Mutating a nanobody against an Agrococcus glutamine amidotransferase domain-containing protein

The starting design was a 112-residue nanobody that sat against helices and neighbouring loops of its target, a glutamine amidotransferase domain-containing protein from Agrococcus. All structures and outcomes described here were predicted by computation, and none was tested by experiment.

Target sequence: MARSVLFIKHIEYETGGHATTLLSHLPTREAVFETAMPPLDEIAGIVITGGQMSAAEVDRYPSLQATAELALQAIDAEVPVLGICLGHQIIGRALGGVHREGVVDAVGILDIELLEPDPWLGDHVGPLGAMRWNSDVVSLPPGARLLASSATVDNDAFRYGSALGMQFHLEADDRVMRLWDSVASPTLSELRDADAVAEWRAHLATDETLLGVVERGFGAFAEACAARL

Starting design: EVQLVESGGGLVQAGGSLRLSCVASGITNSILFRAWYRQPPGNERDWVATILSSNPNYADSVKGRFTVSRDNAKNTLYLQMNSLEPEDTATYYCWDSIHFIWGQGTLVTVSS

Here is the predicted structure of the unmutated complex.
Amino acid sequence: MARSVLFIKHIEYETGGHATTLLSHLPTREAVFETAMPPLDEIAGIVITGGQMSAAEVDRYPSLQATAELALQAIDAEVPVLGICLGHQIIGRALGGVHREGVVDAVGILDIELLEPDPWLGDHVGPLGAMRWNSDVVSLPPGARLLASSATVDNDAFRYGSALGMQFHLEADDRVMRLWDSVASPTLSELRDADAVAEWRAHLATDETLLGVVERGFGAFAEACAARL
Amino acid sequence: EVQLVESGGGLVQAGGSLRLSCVASGITNSILFRAWYRQPPGNERDWVATILSSNPNYADSVKGRFTVSRDNAKNTLYLQMNSLEPEDTATYYCWDSIHFIWGQGTLVTVSS
Repeated sequence: MARSVLFIKHIEYETGGHATTLLSHLPTREAVFETAMPPLDEIAGIVITGGQMSAAEVDRYPSLQATAELALQAIDAEVPVLGICLGHQIIGRALGGVHREGVVDAVGILDIELLEPDPWLGDHVGPLGAMRWNSDVVSLPPGARLLASSATVDNDAFRYGSALGMQFHLEADDRVMRLWDSVASPTLSELRDADAVAEWRAHLATDETLLGVVERGFGAFAEACAARL
Repeated sequence: EVQLVESGGGLVQAGGSLRLSCVASGITNSILFRAWYRQPPGNERDWVATILSSNPNYADSVKGRFTVSRDNAKNTLYLQMNSLEPEDTATYYCWDSIHFIWGQGTLVTVSS
């Protein structure tokens, strides 16, 4: 039975941005608000993207619980797992991190500090201007390695076995940004009182460090998934 | 409804050993990410050890002295504590990641 990379989504219209593009040479499938997940034997890797709910709203969104359970099983089996924004919080909370709602106002291109190299973040250590859109955070899970932090958020990225969580939107490409600005309420542009799409487009087009992190990170993740095919 | 019940705490002399148990009831059939935490008197709750299936991870302060294990047939998580030190004195709690549930705790007191 052929394996695929599973994209887990908590918004019907959500796209994977750079992750979808850089994994397009591999078989992929989606789970959208699903509680009945594919068996792990059919999964080469997992990408958990963002959403509008709190990671703690498991009673209202049973898919959050199903997602956490599958992620823990995948980590146990050394299956690659990448959590972005909400996905970072789902994984972090499941591993014993403390989830806190509404404690930051992280909107737009903000500096994060990459603290050490990681296969899926590359070799860059130091500042990175990354797309942020979160008010909730999750603390570093016990036993995890801290990979990134910022002035307002201690845990911007972590490694736990085969899982990497990142609070920032490394996947955000121009299409994702335009989509968010068309469907969110309030939109990112409204929250920033500026054209957030144009700002990101300019930043992404010219920041060679960010482009390198995007390409090497999702490329390395894709290689890890490919090894399980 | 899922419940966690810890047992095995008590008073022990420094250098001694104790084995803690945490019995889970309610849900028994999935891989559970379970952990031991401890709360020293007057302090915050600290992580001790985690087990994901058969893969354990430990806080630096207990590595080599403590061993976490589980018995799926009995739905029980264990913490074997050897070479106990007075600094290990705490209430020990079992935690289940899926249900976000804590046990009521079991007190371990290590005297010199």

Residues are numbered sequentially along each chain, not by an antibody scheme. The binder's Phe33, in CDR1, lay against target Leu72 and Leu95, and its framework Trp47 covered target Pro142 and Gly143. In CDR2, Leu52 met target Ile75 and Asp76, and Ser53 hydrogen-bonded to that aspartate. In CDR3, Trp95 rested on target Leu95 and Gly96, Ser97 hydrogen-bonded to the backbone of target Ala94, and Phe100 leaned on target Arg93. Binder Ile98 touched target Glu69 and Leu72 while its backbone hydrogen-bonded to Gln65. Every mutation was made in the binder, on the best design so far.

Trial 1 combined Leu52Lys and Asn57Tyr, and the binder was predicted to bind less avidly. Leu52 had packed against target Ile75 and Asp76, while Asn57 had only grazed target Gly143 and Tyr160. The variant could not be placed reliably, so its contacts were unknown. A charge beside the nonpolar Ile75 may have been costly, but so may the bulk of tyrosine. Neither mutation was kept.

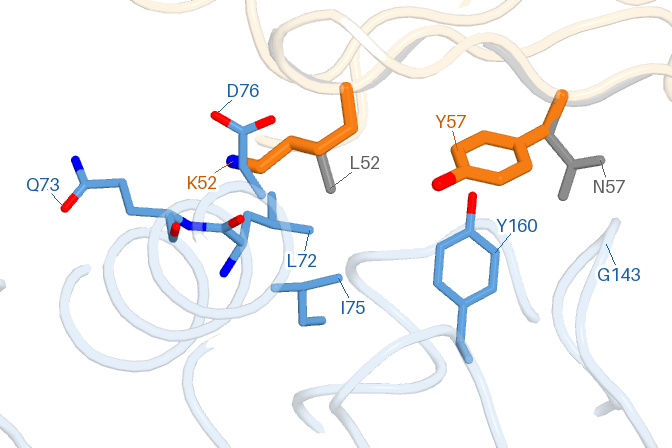
Leu52Lys and Asn57Tyr laid onto the earlier design's pose near target Ile75, Asp76, Gly143 and Tyr160, with old side chains gray, new ones orange and target residues blue. Dashes in these pictures mark polar contacts in a single prediction; the description keeps to bonds found in a majority of the models.

With Asn29Lys, in trial 2, the modelled complex seemed about as tightly bound as before. Asn29 had made no lasting contact, whereas the lysine formed a salt bridge with target Glu69. An exposed ion pair often gains little over the same charges in water, which may explain the result. Asn29 stayed.

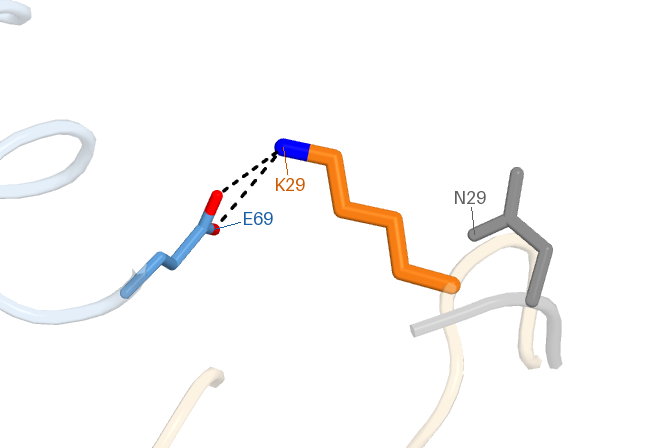
Asn29Lys with target Glu69.

In trial 3, Ile98Lys made predicted binding worse. Isoleucine had lain against target Glu69 and Leu72, and the lysine variant had no dependable pose. Although the glutamate offered an opposite charge, the position probably needed a branched nonpolar side chain to cover Leu72. The mutation was dropped.

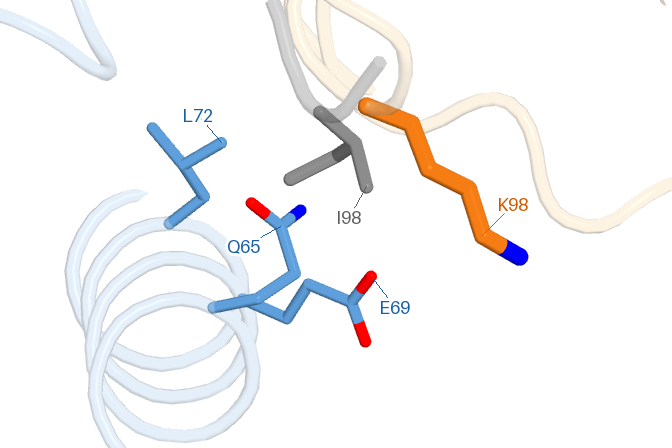
Ile98Lys with target Gln65, Glu69 and Leu72.

Trial 4 made Phe100Asp, whose predicted affinity came out roughly even with the best design so far. The ring's contact with target Arg93 disappeared, and aspartate formed no steady salt bridge in its place. The backbone hydrogen bond from binder Ile98 to target Gln65 also went. Apparently neither contact was essential in this design, and Phe100 remained.

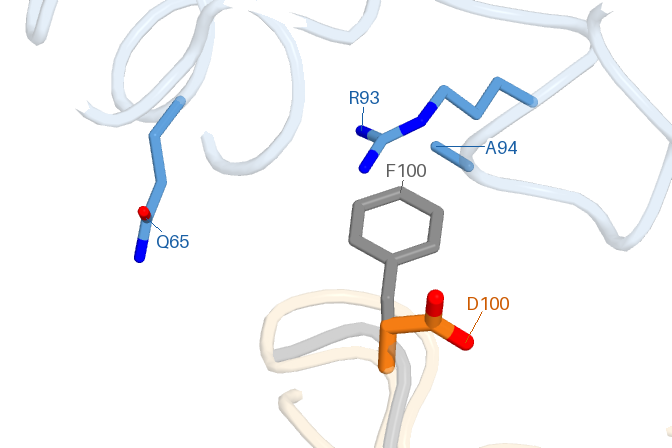
Phe100Asp with target Gln65, Arg93 and Ala94.

Phe33Leu, in trial 5, was predicted to outperform the best design so far. Leucine preserved the contacts with target Leu72 and Leu95, and the adjacent binder Leu32 now reached Leu72 too. A smaller hydrophobic side chain may have let CDR1 settle closer to the helix while still covering both target leucines. The mutation was carried forward.

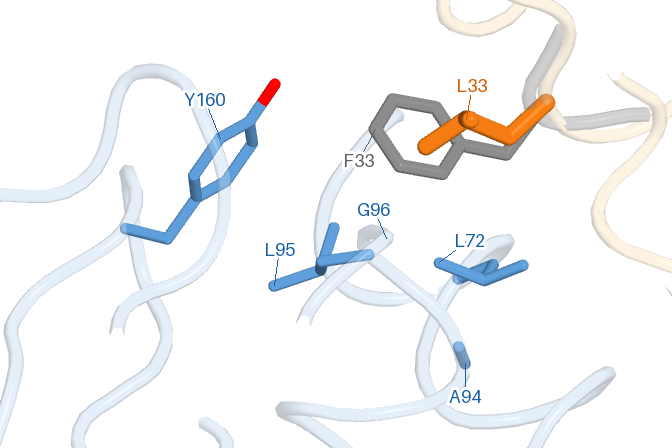
Phe33Leu with target Leu72, Ala94, Leu95, Gly96 and Tyr160.

With Ser97Ile, in trial 6, the binder was expected to bind far less avidly. In the best design so far, Ser97 only brushed target Leu72 and Ala94, yet its replacement left no trustworthy binding pose. There was probably too little room for a branched side chain, and isoleucine also lacked a hydroxyl to offer the target backbone. Serine was retained.

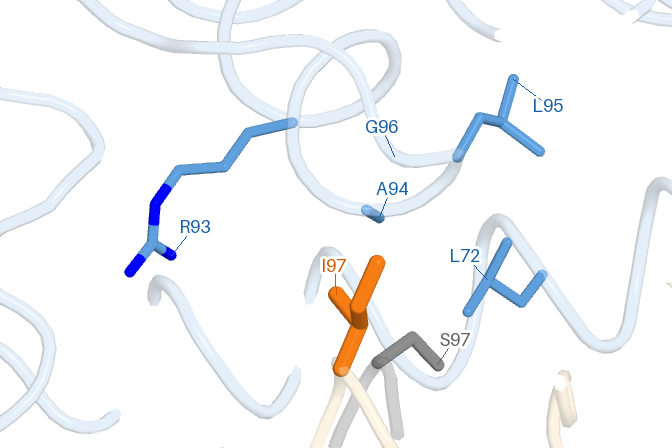
Ser97Ile with target Leu72 and Arg93 through Gly96.

Trial 7 introduced Asn55Lys, and the modelled complex seemed more tightly bound. Asn55 had been hydrogen-bonding to target Asp76. Lysine bonded to the backbone of that residue and formed salt bridges with both Asp76 and Glu78, so its reach and positive charge appeared to suit this acidic patch. Elsewhere, binder Ser97 regained its hydrogen bond to target Ala94, while binder Ser53 lost its own to Asp76. Lys55 was adopted.

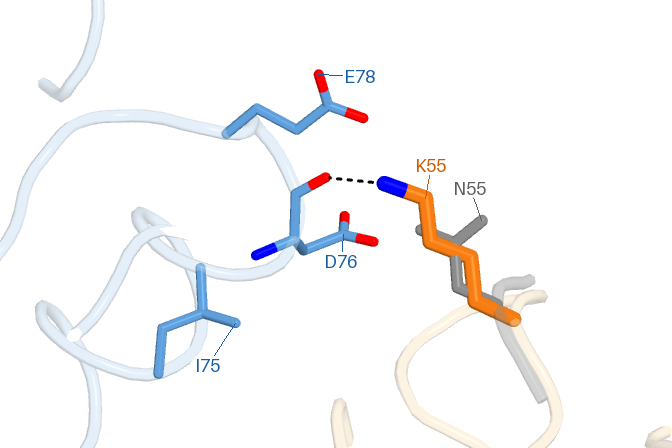
Asn55Lys with target Ile75, Asp76 and Glu78.

In trial 8, Leu33Ala, Asn57Gln and Phe100Tyr together made predicted binding far worse. Alanine no longer held contact with target Leu72 and Leu95, although Gln57 rested on target Tyr160 and Tyr100 stayed against target Arg93. Binder Lys55 lost its bonds to target Asp76, and binder Trp95 came away from target Gly96, while binder Ser53 and Ser97 gained contacts. Uncovering the two target leucines was a plausible cause, but the three mutations were not separated. All were discarded.

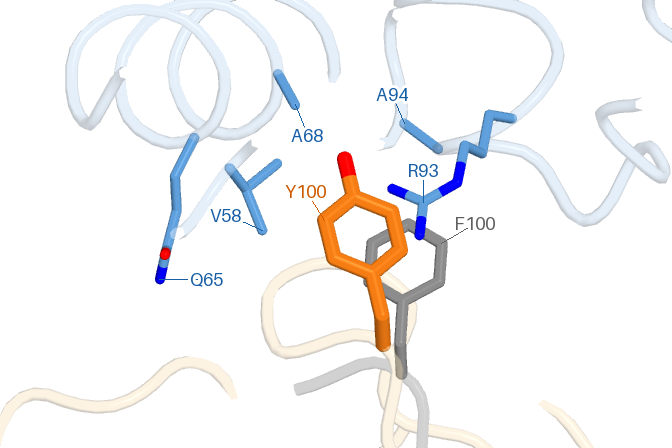
Phe100Tyr with target Val58, Gln65, Ala68, Arg93 and Ala94.

Trial 9 tested Leu52Arg, and its computed affinity came out far behind the best design so far. The leucine that had covered target Ile75 and Asp76 was gone, and no reliable pose emerged. Taken with trial 1, this suggested that position 52 needed compact nonpolar packing more than a long, positive partner for the aspartate. Leu52 stayed.

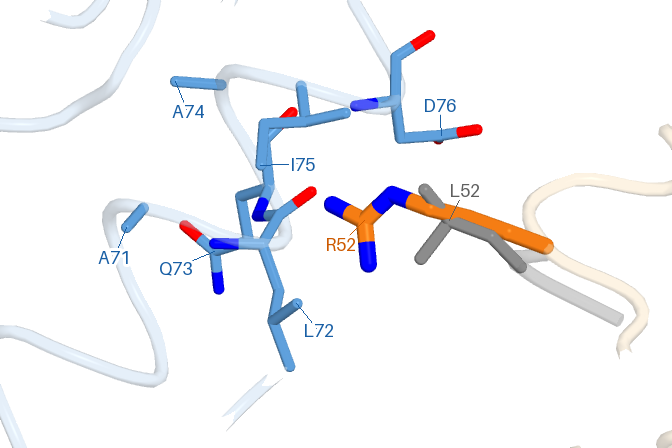
Leu52Arg laid onto the earlier design's pose, with target Ala71 through Asp76.

Ser53Glu, in trial 10, was predicted to underperform the best design so far. Serine had been in only faint contact with target Asp76, whereas glutamate pressed against it and made a hydrogen bond through its own backbone. Binder Ser54 and Asn57 gained hydrogen bonds too, but Lys55, while packing against target Glu78, lost its hydrogen bond and salt bridge to Asp76. Repulsion from the acidic patch may have outweighed the added contacts, and the mutation was set aside.

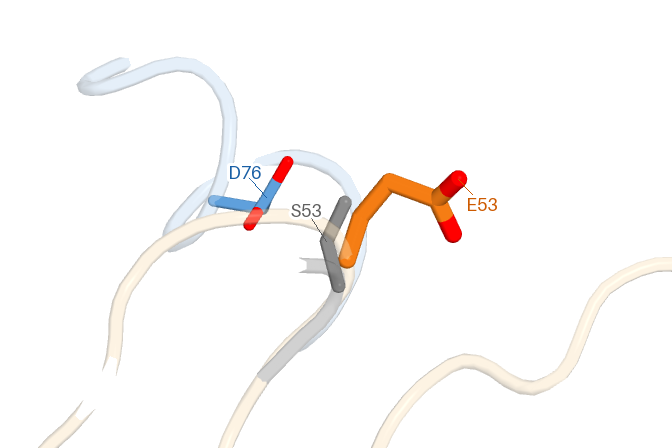
Ser53Glu with target Asp76.

With Arg34Leu and Ser53Gly, in trial 11, the binder was predicted to bind more avidly. Position 34 had no steady target contact before or after, and glycine, like serine, merely skimmed target Asp76. Binder Asn57 gained a hydrogen bond to the backbone of target Gly143, while Lys55 traded its polar bonds to Asp76 for simple packing. Similar shifts had accompanied the setback in trial 10, so the contacts did not explain the gain. Both mutations were carried forward, with the credit unassigned.

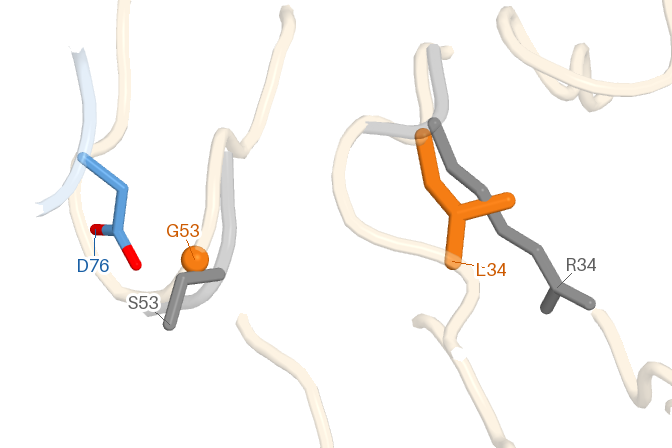
Ser53Gly and Arg34Leu with target Asp76.

Trial 12 combined Leu33Ala, Ile98Leu and Phe100Tyr, and the modelled complex seemed about as tightly bound as the best design so far. Ala33 lost target Leu95 and scarcely reached Leu72, and Tyr100 had only a light touch on target Arg93. Leu98, however, added packing against target Gln65 and Ala68, and binder Asn57 settled onto target Gly143. Gains and losses may have cancelled, and the set was not kept.

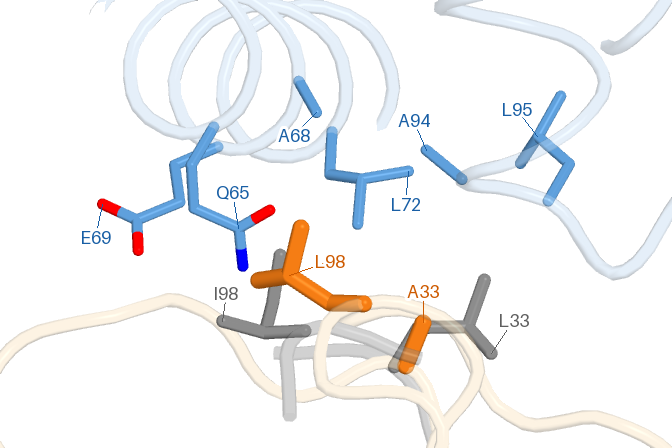
Ile98Leu and Leu33Ala with target Gln65, Ala68, Glu69, Leu72 and Leu95.

In trial 13, Ile98Leu alone made predicted binding better. Leucine kept the backbone hydrogen bond to target Gln65 and the contacts with Glu69 and Leu72, and it also reached Ala68. Binder Ser30 gained a hydrogen bond to Glu69. Branching one carbon farther from the backbone probably fitted the helix surface more closely. The result also implied that Leu33Ala and Phe100Tyr, as a pair, had offset this benefit in trial 12. Leu98 was adopted.

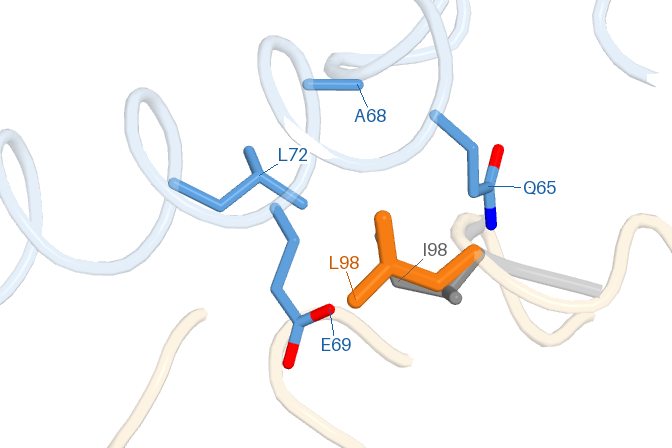
Ile98Leu with target Gln65, Ala68, Glu69 and Leu72.

Trial 14 brought Ser30Pro, His99Gly and Phe100Asp, and predicted affinity came out ahead of the best design so far. Proline replaced the hydrogen bond to target Glu69 with packing. Position 99 had no lasting target contact in either form, and Asp100 gave up target Arg93. Proline may have stiffened CDR1, or glycine eased a turn in CDR3, but neither was tested alone, and Phe100Asp had made little difference in an earlier design. All three were carried forward.

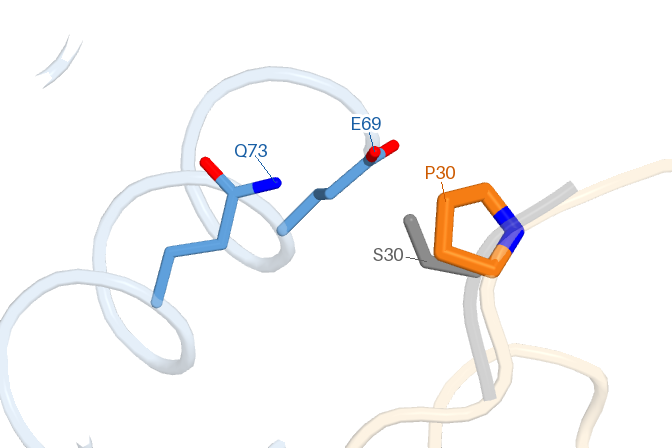
Ser30Pro with target Glu69 and Gln73.

Leu32Val, in trial 15, was predicted to roughly match the best design so far. Leucine had spanned target Glu69, Leu72 and Gln73, and the shorter valine held only the latter two. The lost contact seemed dispensable, perhaps because binder Pro30 and Leu98 also covered Glu69. Leu32 remained.

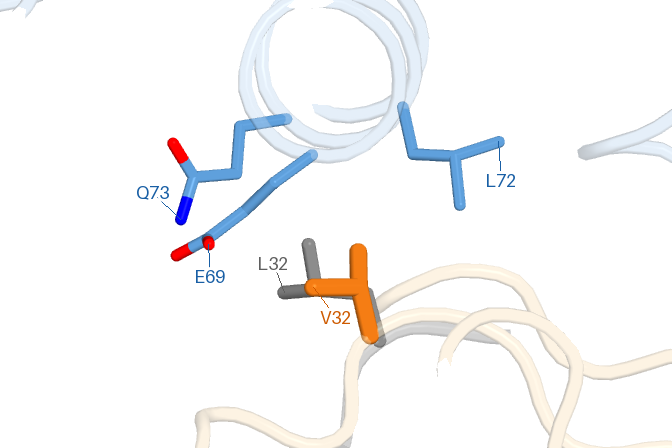
Leu32Val with target Glu69, Leu72 and Gln73.

The best design overall came from trial 14 and carried Ser30Pro, Phe33Leu, Arg34Leu, Ser53Gly, Asn55Lys, Ile98Leu, His99Gly and Phe100Asp. It was predicted to bind far better than the starting design, and its interface was modelled with confidence.

Final design: EVQLVESGGGLVQAGGSLRLSCVASGITNPILLLAWYRQPPGNERDWVATILGSKPNYADSVKGRFTVSRDNAKNTLYLQMNSLEPEDTATYYCWDSLGDIWGQGTLVTVSS

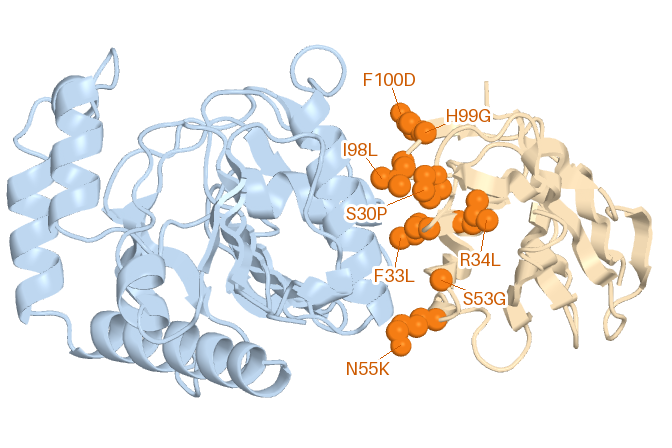
The whole final complex, with the target pale blue, the binder pale orange and side chains that differ from the start as orange spheres.

The predictions favored a binder that covered the target's nonpolar Ala68, Leu72, Ile75 and Leu95 with medium-sized aliphatic side chains: leucine at binder positions 33, 52 and 98, and leucine or valine at 32. Around that core they favored a small serine at 97, bonded to the backbone of target Ala94, and a lysine at 55 facing target Asp76 and Glu78. Binder Trp47 and Asn57 held the target loop at Pro142 and Gly143, and binder Trp95 covered target Gly96, although the tryptophans were never varied and Asn57 never alone. Binder position 100 needed no aromatic ring, and a salt bridge from position 29 added little. The predictions argued against positive charges at 52 or 98 despite the acidic target residues nearby, against bulk at 97, against a negative charge at 53 and, less certainly, against shrinking 33 to alanine.